A phenylalanine, its greasy ring set in a loop between an aspartate-proline pair and a histidine, is the most distinctive residue of this binding site. It belongs to a bacterial addiction module toxin of the RelE/StbE family, and the binder facing it was an antibody Fv, altered by a script one substitution at a time. Every structure and every verdict on binding here came from computation, with nothing measured.

The target: MEVAFSKSFKKEFSKRIKSTPSEKEFWTKLEIFIADPFHQLLKTHKLSGKLKGLWSFSVEYDVRVIFYITKDKPKKAVFVDIGTHHEVY

The starting Fv: VH: EVQLVQSGPEVKKPGASIKVSCRASGYTFTDYGITWVRQAPGQGLEWMGWIRPVDGYDNSAQKFQGRVTMTTDTSTSTAYMEVRSLRSDDTAVYYCARGDGGGGNSGRLDYWGQGTLVTVSS VL: DIVMTQSPLSLPVTLGQPASISCRSSRGLKKVAGKLPLNWFQQRPGQSPRRLIHNASNRASGVPDRFSGSGSRTDFTLKISRVEAEDVGVYYCMQDYSETGTFGQGTKVEIK

Predicted complex (target, then binder):
């Protein structure tokens, strides 16, 4: 899976994740995601309601990445938000 | 007791479409992906694509993109694979196989259907 | 796409003797969450394929211990320590490293 970081993702990553213990876990989960975005450890799922059309995967217990998948060939995942459950939902 | 039971053999003319069904039983259908594999007569296995019943996400080999549609019906625990614009070189046995639990890619393919022979001839 | 190349494509063996099948990938297969994304399948004449090996070396349930897998990165091997009559068929390696899997061409094992 090809991955791109949106401007909004970079902003929230710098604010919420950079230089915290979650940063190391994010890079670990990103490796898994690139190989298999639906790996069991990621708990990837579609979102509903206001976030319909977006997906979520778990970095760790309370930290998730919000993304969408493009219709391009090959498909790309675009990361748009990261943070705790309350921060991103 | 996991079983994947496929629809019966079919004969089609070039330009037609075929929709093969794969009914799953013995497990929670939405917990596992379904992969489609074909085998032309006397040839090897060819990976076609996979679909997640839980959310409908699918992907296919580049060769099949644009001609193959995969769907599921969770109410009947059934996966479907449709090939459009059939050619004589689409003559093959088509298999469904269960992927790894919750898995995104083809997975480990631990259970296989019996195969569906599709013959494309004029 | 990751190309999987098997050798030999035809393998006549004497009953009770060892057999060895090679599988090479066009890209290095790295572990994903501690698991090598390489699988082996057996297809007996007239039957659907069945899984033999996953994670490059783990036997699937019900697979006899005369089957073993090994290897890493680009080079993988399936071995049968003592070939039995029921082992006749075609053997395939398959990568699940990328989102789209690929099979090797197959190796036909026959009793000579």
């Amino acid at each position: 899976m090809e991955v791109a970081f949106s401007k909004s993702f970079k902003k929230e990553f710098s604010k919420r994740i950079k230089s915290t213990p979650s940063e190391k876990e994010f890079w670990t989960k990103l490796e898994i995601f690139i190989a298999d975005p639906f790996h069991q450890l990621l708990k990837t799922h579609k979102l509903s309601g206001k976030l319909k059309g977006l997906w979520s995967f778990s970095v760790e217990y309370d930290v998730r990445v919000i993304f969408y998948i493009t219709k391009d060939k090959p498909k790309k995942a675009v990361f748009v938000d990261i943070g705790t459950h309350h921060e991103v939902y | 007791e996991v079983q994947l039971v496929q629809s019966g053999p079919e004969v089609k003319k070039p330009g037609a479409s075929i929709k093969v069904s794969c009914r799953a039983s013995g497990y929670t259908f939405t917990d596992y992906g379904i992969t489609w594999v074909r085998q032309a007569p006397g040839q090897g296995l060819e990976w076609m694509g996979w679909i997640r019943p839980v959310d409908g996400y699918d992907n296919s080999a580049q060769k099949f993109q644009g001609r193959v549609t995969m769907t599921t019906d969770t109410s009947t625990s059934t996966a479907y694979m449709e090939v459009r614009s059939l050619r004589s070189d689409d003559t093959a046995v088509y298999y469904c196989a269960r992927g790894d639990g919750g898995g995104g890619n083809s997975g480990r393919l631990d259970y296989w259907g019996q195969g569906t022979l599709v013959t494309v001839s004029s | 796409d990751i190309v999987m190349t098997q050798s030999p494509l035809s393998l006549p063996v004497t009953l009770g003797q060892p057999a060895s099948i090679s599988c090479r990938s066009s890209r290095g297969l790295k572990k994903v969450a501690g698991k090598l994304p390489l699988n082996w399948f057996q297809q007996r004449p007239g039957q659907s394929p069945r899984r033999l090996i996953h994670n490059a070396s783990n036997r699937a349930s019900g697979v006899p211990d005369r089957f073993s897998g090994s290897g890493s990165r680009t080079d993988f091997t399936l071995k049968i320590s003592r070939v039995e009559a029921e082992d006749v068929g075609v053997y395939y390696c398959m990568q699940d490293y990328s989102e789209t899997g690929t099979f090797g061409q197959g190796t036909k094992v026959e009793i000579k």

Numbering runs sequentially along each chain and follows no antibody scheme. Binder residues are marked heavy or light, and all others belong to the target.

In the starting model, that phenylalanine, F38, lay against heavy W50, heavy R52 and heavy Y57, all in CDR-H2. The same loop reached K46, W55, I69 and K75, while heavy Q65 in the framework met K73. Heavy G104 made a backbone hydrogen bond to D36, and light V32 and light A33 rested on the target helix around I32.

## Round 1: light T100I

The predicted verdict on light T100I was an equivalent binder, so the starting design remained the running best. This CDR-L3 position had no lasting contact with the target as either threonine or the more hydrophobic isoleucine. Elsewhere, light E99 gained a backbone-to-backbone hydrogen bond with A35 and heavy G104 lost its bond to D36, a trade that may have evened out.

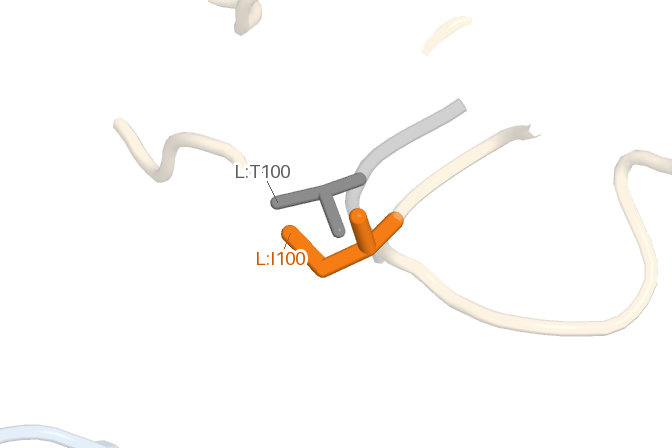
Light T100I, with the old side chain gray and the new one orange; target residues, blue in these close-ups, are too distant to appear here. Dashes in these pictures mark polar contacts in a single prediction; the text counts only contacts that most of the models share.

## Round 2: heavy D55Y

With heavy D55Y, predicted binding worsened sharply. The aspartate in CDR-H2 had nestled against K46 and W55, with a backbone hydrogen bond to K46. The tyrosine variant could not be placed on the target with confidence and was dropped. A bulky, neutral ring may be a poor substitute for a small acid beside a lysine.

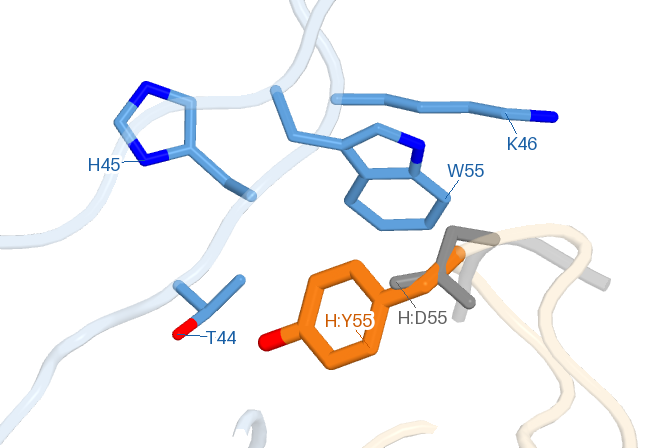
Heavy D55Y laid onto the earlier design's pose, beside target T44, H45, K46 and W55.

## Round 3: light D96Y

Light D96Y likely made a tighter binder, according to the prediction, and it became the running best. Neither residue at this CDR-L3 position engaged the target steadily. Its neighbour, light Y97, came to rest on A35, however, while heavy G104 lost its hydrogen bond to D36. Replacing a charge with an aromatic ring may have helped indirectly, by changing how the loop sat.

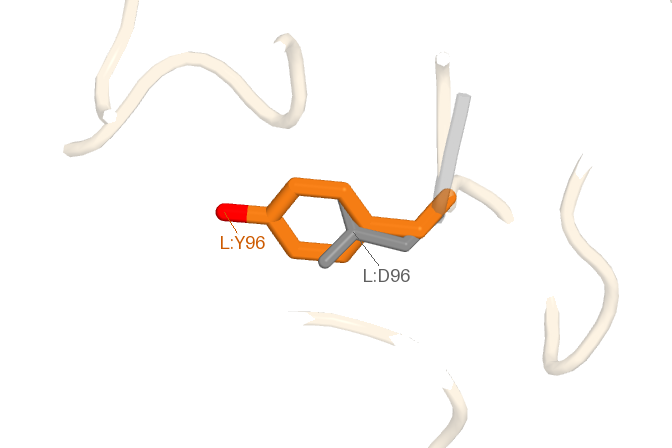
Light D96Y, with no target residue near enough to draw.

## Round 4: heavy D58Q

What heavy D58Q produced was weaker predicted binding, and it was set aside. Aspartate and glutamine both made a backbone hydrogen bond from CDR-H2 to K75, so the contacts do not explain the decline. One possibility is that a negative charge was useful near this lysine-rich stretch of the target.

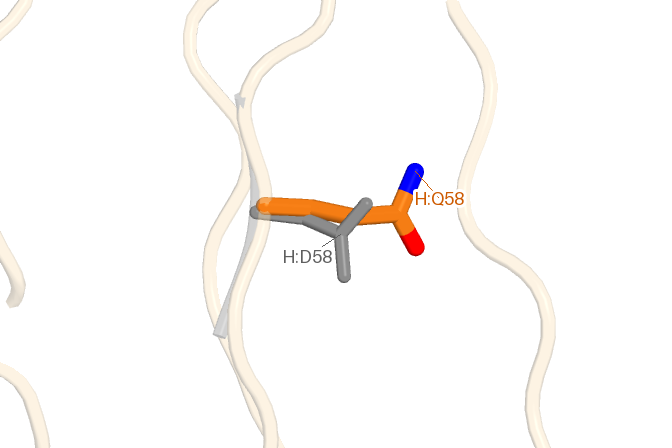
Heavy D58Q, with no target residue within drawing range.

## Round 5: heavy D55S

The heavy D55S substitution badly hurt predicted binding and was discarded. In the running best the aspartate lay against W55, whereas serine left the Fv without a reliable docking position. Since a small residue fared as poorly as tyrosine, bulk alone seems an unlikely explanation. Both removed the carboxylate, suggesting that its charge or its particular shape mattered.

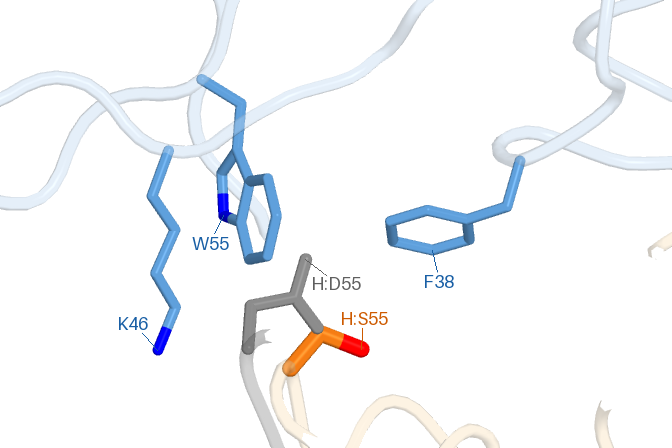
Heavy D55S beside target F38, K46 and W55.

## Round 6: heavy Y57N

For heavy Y57N, the computed verdict was a severely impaired binder, and the tyrosine stayed. Its side chain reached from CDR-H2 to F38, W55, I69 and K75, whose rings and hydrocarbon stretches are natural partners for an aromatic group. The asparagine variant yielded no trustworthy complex, plausibly because a short, polar amide could not cover that surface.

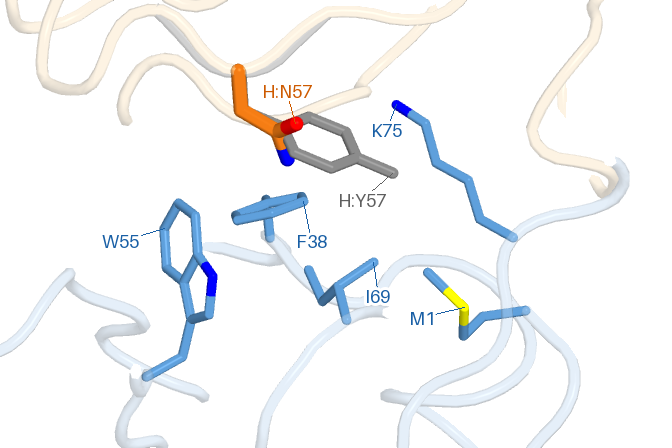
Heavy Y57N laid onto the earlier design's pose, among target M1, F38, W55, I69 and K75.

## Round 7: heavy Y57M

Modelled binding also worsened greatly with heavy Y57M, which was not kept. The tyrosine's packing against F38, W55, I69 and K75 again gave way to an uncertain placement. Methionine is hydrophobic and fairly long, so greasiness alone was apparently insufficient. The site may need the broad, rigid ring, its hydroxyl, or both.

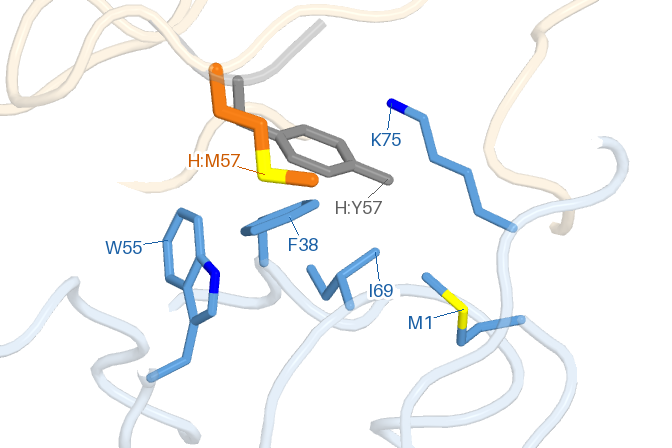
Heavy Y57M among target M1, F38, W55, I69 and K75.

## Round 8: heavy G102L

Relative to the running best, heavy G102L was predicted to make a looser binder, so the glycine remained. It had grazed F38 and Q40 from CDR-H3, and leucine, for all its size, only brushed F38. Light V32 picked up H39 and light A33 picked up L41, without a net benefit. The loop may have depended on glycine's backbone freedom.

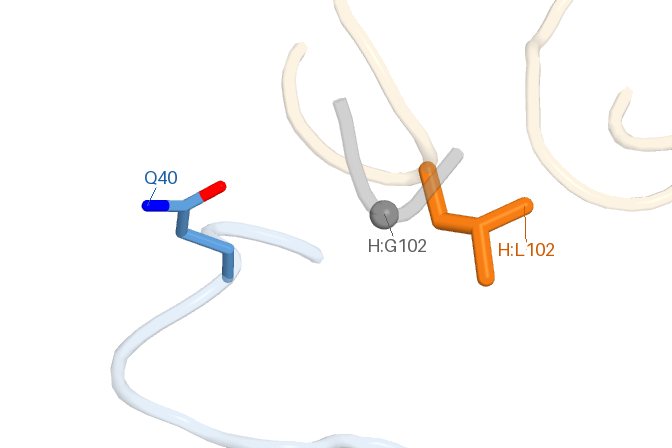
Heavy G102L near target Q40.

## Round 9: light K31S

Light K31S produced tighter predicted binding and joined light D96Y in the running best. Neither lysine nor serine at this CDR-L1 position held on to the target, but the adjacent light K30 now packed against E31 and formed a salt bridge with it. Heavy N105 also settled on F38, while light V32 left A35. Removing one of two neighbouring lysines may have let the other line up with the acidic side chain on the target helix.

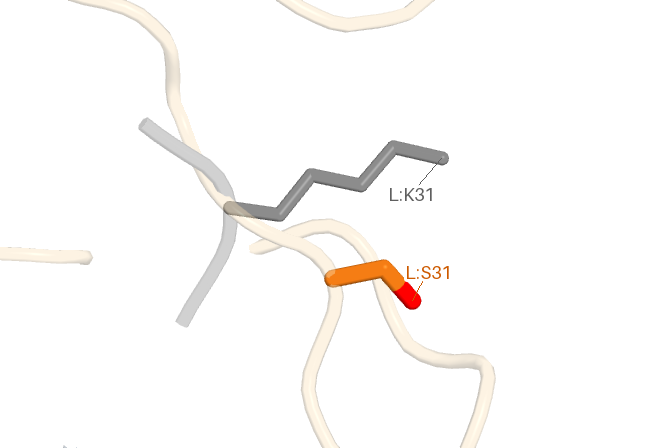
Light K31S, with the target too far away to be drawn.

## Round 10: light T100I

Tried on the updated design, light T100I helped predicted binding and was carried forward. The position still made no consistent contact, and heavy N105 lost its packing on F38, so the contacts offer no explanation for the gain. The same substitution had been neutral in round 1, which suggests that its value depended on light D96Y, light K31S or both.

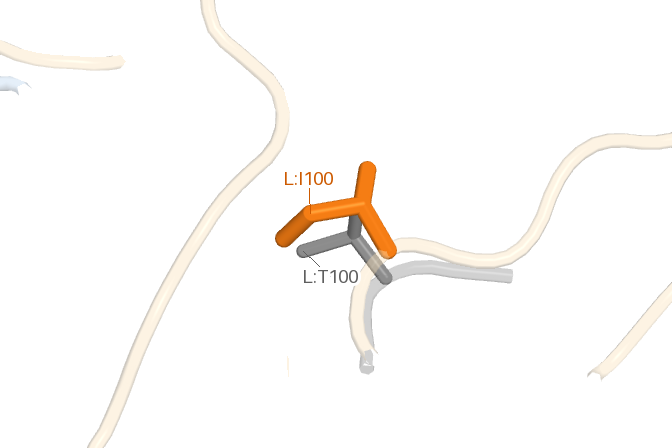
Light T100I in the updated design, with no target residue close enough to show.

## Round 11: light A33P

The light A33P variant was computed to be an impaired binder and was left behind. Alanine had made only glancing contact with L41, and proline made no persistent contact at all. Along the same CDR-L1 loop, light K30 lost its packing on E31 and light V32 its packing on H39. Proline restricts the backbone, and it may have pulled these neighbours out of position.

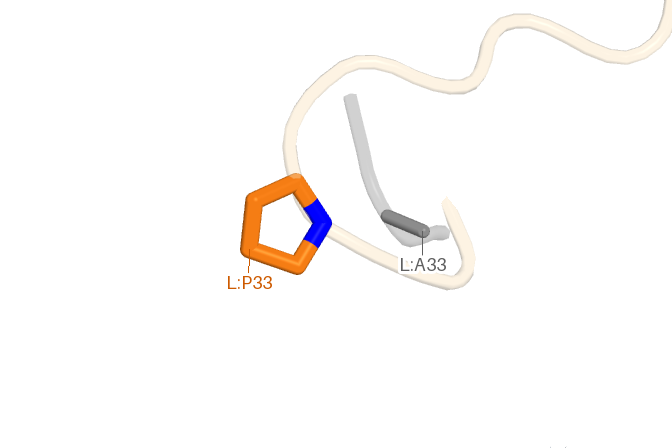
Light A33P, with the old binder laid onto the new pose and no target residue in range.

## Round 12: heavy Y57K

The binding prediction for heavy Y57K was much worse, and the running best stood. Tyrosine had still been lodged among F38, W55, I69 and K75, whereas the lysine variant found no convincing fit. A positive charge beside K75 may have been unwelcome, but the simplest reading across asparagine, methionine and lysine is that each lacked the aromatic side chain.

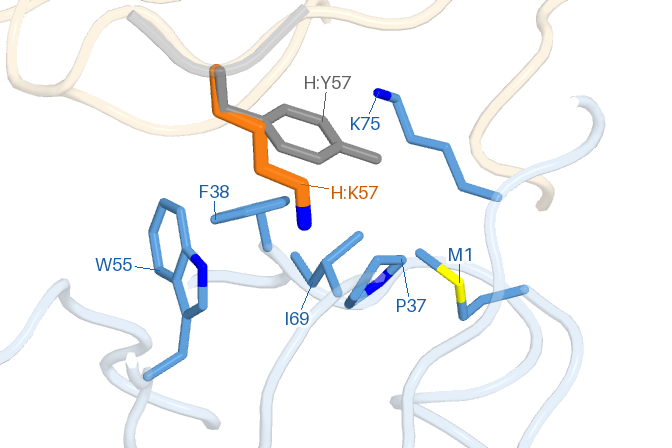
Heavy Y57K laid onto the earlier design's pose, with target M1, P37, F38, W55, I69 and K75.

## Round 13: light A60S

Light A60S left the modelled binder neither tighter nor looser, and it was not adopted. This CDR-L2 position had no stable contact with the target before or after. Adding a hydroxyl outside the interface presumably gave the target little to respond to.

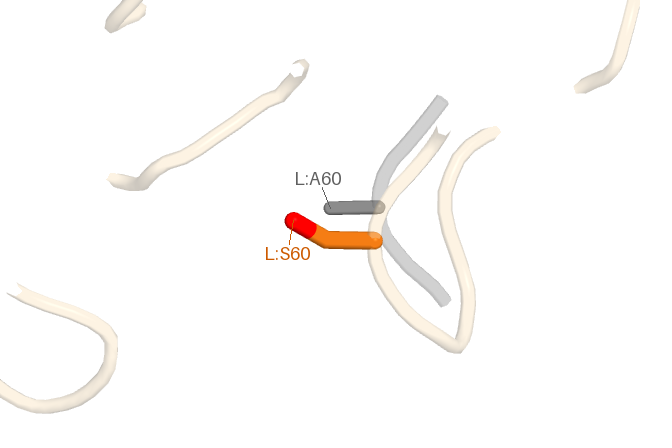
Light A60S, with no target residue nearby to draw.

## Round 14: heavy N105Q

Heavy N105Q produced essentially unaltered predicted binding, so the asparagine was retained. It had only skimmed D36 from CDR-H3. The longer glutamine hydrogen-bonded to D36 and to the backbone of Q40, and it lay against F38, H39 and Q40. That richer set of contacts brought no clear advantage, perhaps because fixing a flexible, polar side chain in place and stripping away its water carries a cost.

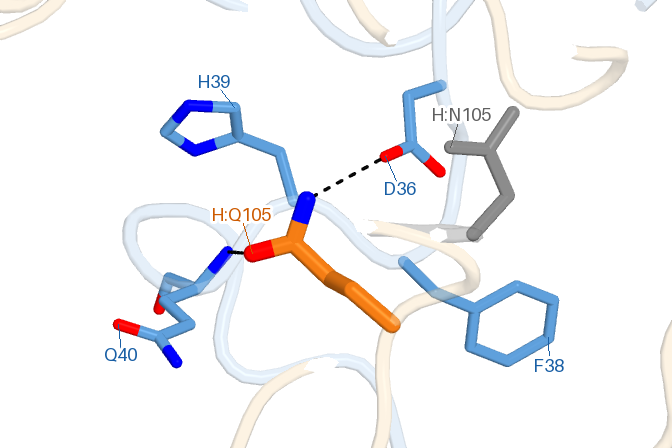
Heavy N105Q beside target D36, F38, H39 and Q40.

## Round 15: heavy N59H

The heavy N59H substitution hurt computed binding a great deal and was rejected. Asparagine at this CDR-H2 position had leaned on K75, while histidine kept no regular contact with the target. Heavy D58 regained a backbone hydrogen bond to K75, which evidently did not compensate. The larger ring may have fitted poorly where the compact amide met the lysine.

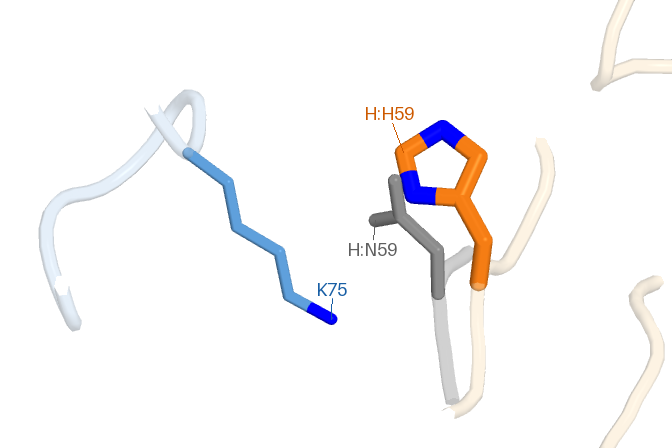
Heavy N59H next to target K75.

## Round 16: light Y97R

The predicted verdict on light Y97R was a greatly impaired binder, and it went no further. Tyrosine in CDR-L3 had covered A35, whereas arginine formed a salt bridge with E31, and light K30 lost its packing on that same glutamate. The new charge pair may simply have competed with an existing one, while giving up a ring well suited to alanine's small, nonpolar surface.

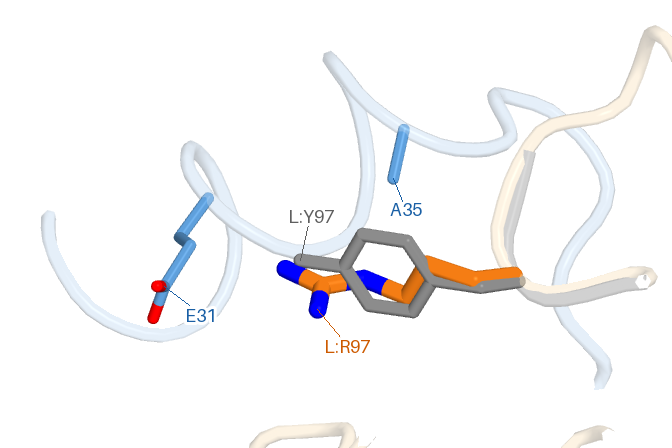
Light Y97R with target E31 and A35.

## Round 17: heavy D55Y

When heavy D55Y was repeated on the running best, predicted binding again worsened steeply, and the aspartate was kept. It had been sitting against K46 and W55, and with tyrosine no dependable arrangement emerged. The intervening light-chain substitutions had apparently done nothing to relax this position's preference for a small acid.

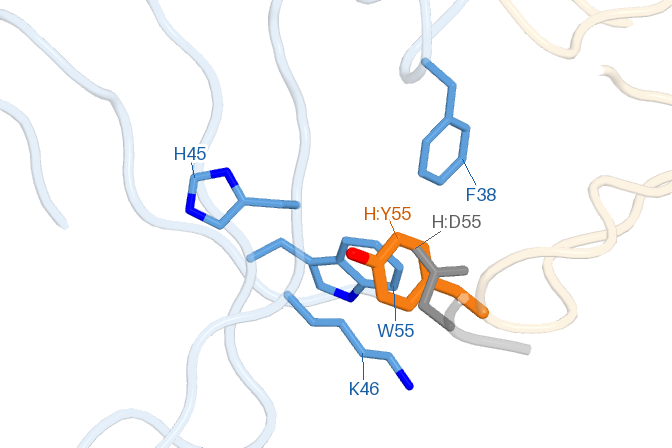
Heavy D55Y beside target F38, H45, K46 and W55.

## Round 18: light E99D

Light E99D was predicted to make a far looser binder and was not taken up. The glutamate in CDR-L3 had shared a backbone-to-backbone hydrogen bond with A35 and stretched along D36 and P37. Aspartate preserved none of this, and light K30 lost its packing on E31, although heavy Q65 regained K73. Because the charge was unchanged, the likely cause was the shorter reach or a shift in loop shape.

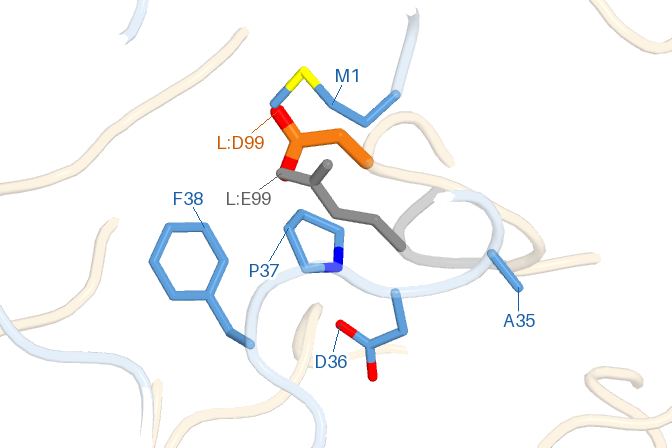
Light E99D near target M1, A35, D36, P37 and F38.

## The resulting design

The best design overall was the one from round 10, carrying light K31S/D96Y/T100I. It was predicted to bind far better than the starting Fv, with moderate confidence in the modelled interface.

Its sequence: VH: EVQLVQSGPEVKKPGASIKVSCRASGYTFTDYGITWVRQAPGQGLEWMGWIRPVDGYDNSAQKFQGRVTMTTDTSTSTAYMEVRSLRSDDTAVYYCARGDGGGGNSGRLDYWGQGTLVTVSS VL: DIVMTQSPLSLPVTLGQPASISCRSSRGLKSVAGKLPLNWFQQRPGQSPRRLIHNASNRASGVPDRFSGSGSRTDFTLKISRVEAEDVGVYYCMQYYSEIGTFGQGTKVEIK

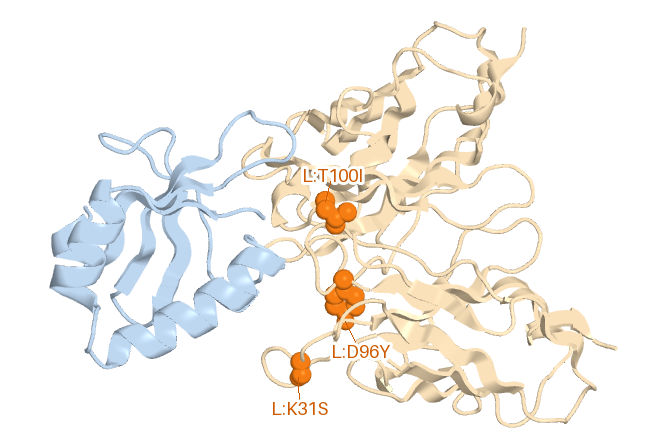
The whole final complex, with the target pale blue, the binder pale orange and the side chains of light K31S/D96Y/T100I as orange spheres.

## What this target wants

The predictions favor a CDR-H2 that closes around F38 and the neighbouring W55. Heavy Y57 appears to need its aromatic side chain, heavy D55 a small acid near K46 and W55, and heavy N59 a compact amide against K75. Aspartate was also preferred to glutamine at heavy 58. Heavy W50 and heavy R52 flanked F38 in both the starting and final models, though neither was varied.

On the light chain, they favor a lysine at light 30 paired with E31, a tyrosine at light 97 over A35, and the full length of glutamate at light 99 along D36 and P37. Light V32 supplied nonpolar packing against I32, H39 and L41, although its role, like that of light K30, is inferred from contacts alone. All the retained substitutions sat next in sequence to these contact residues without steadily touching the target themselves, so such neighbours look like good places to seek gains.

The predictions argue against replacing heavy D55 or heavy Y57, adding bulk at heavy 59 or heavy 102, putting proline at light 33, and shortening light E99. They also discourage trading the ring of light Y97 for a positive charge, since E31 already has a partner in light K30.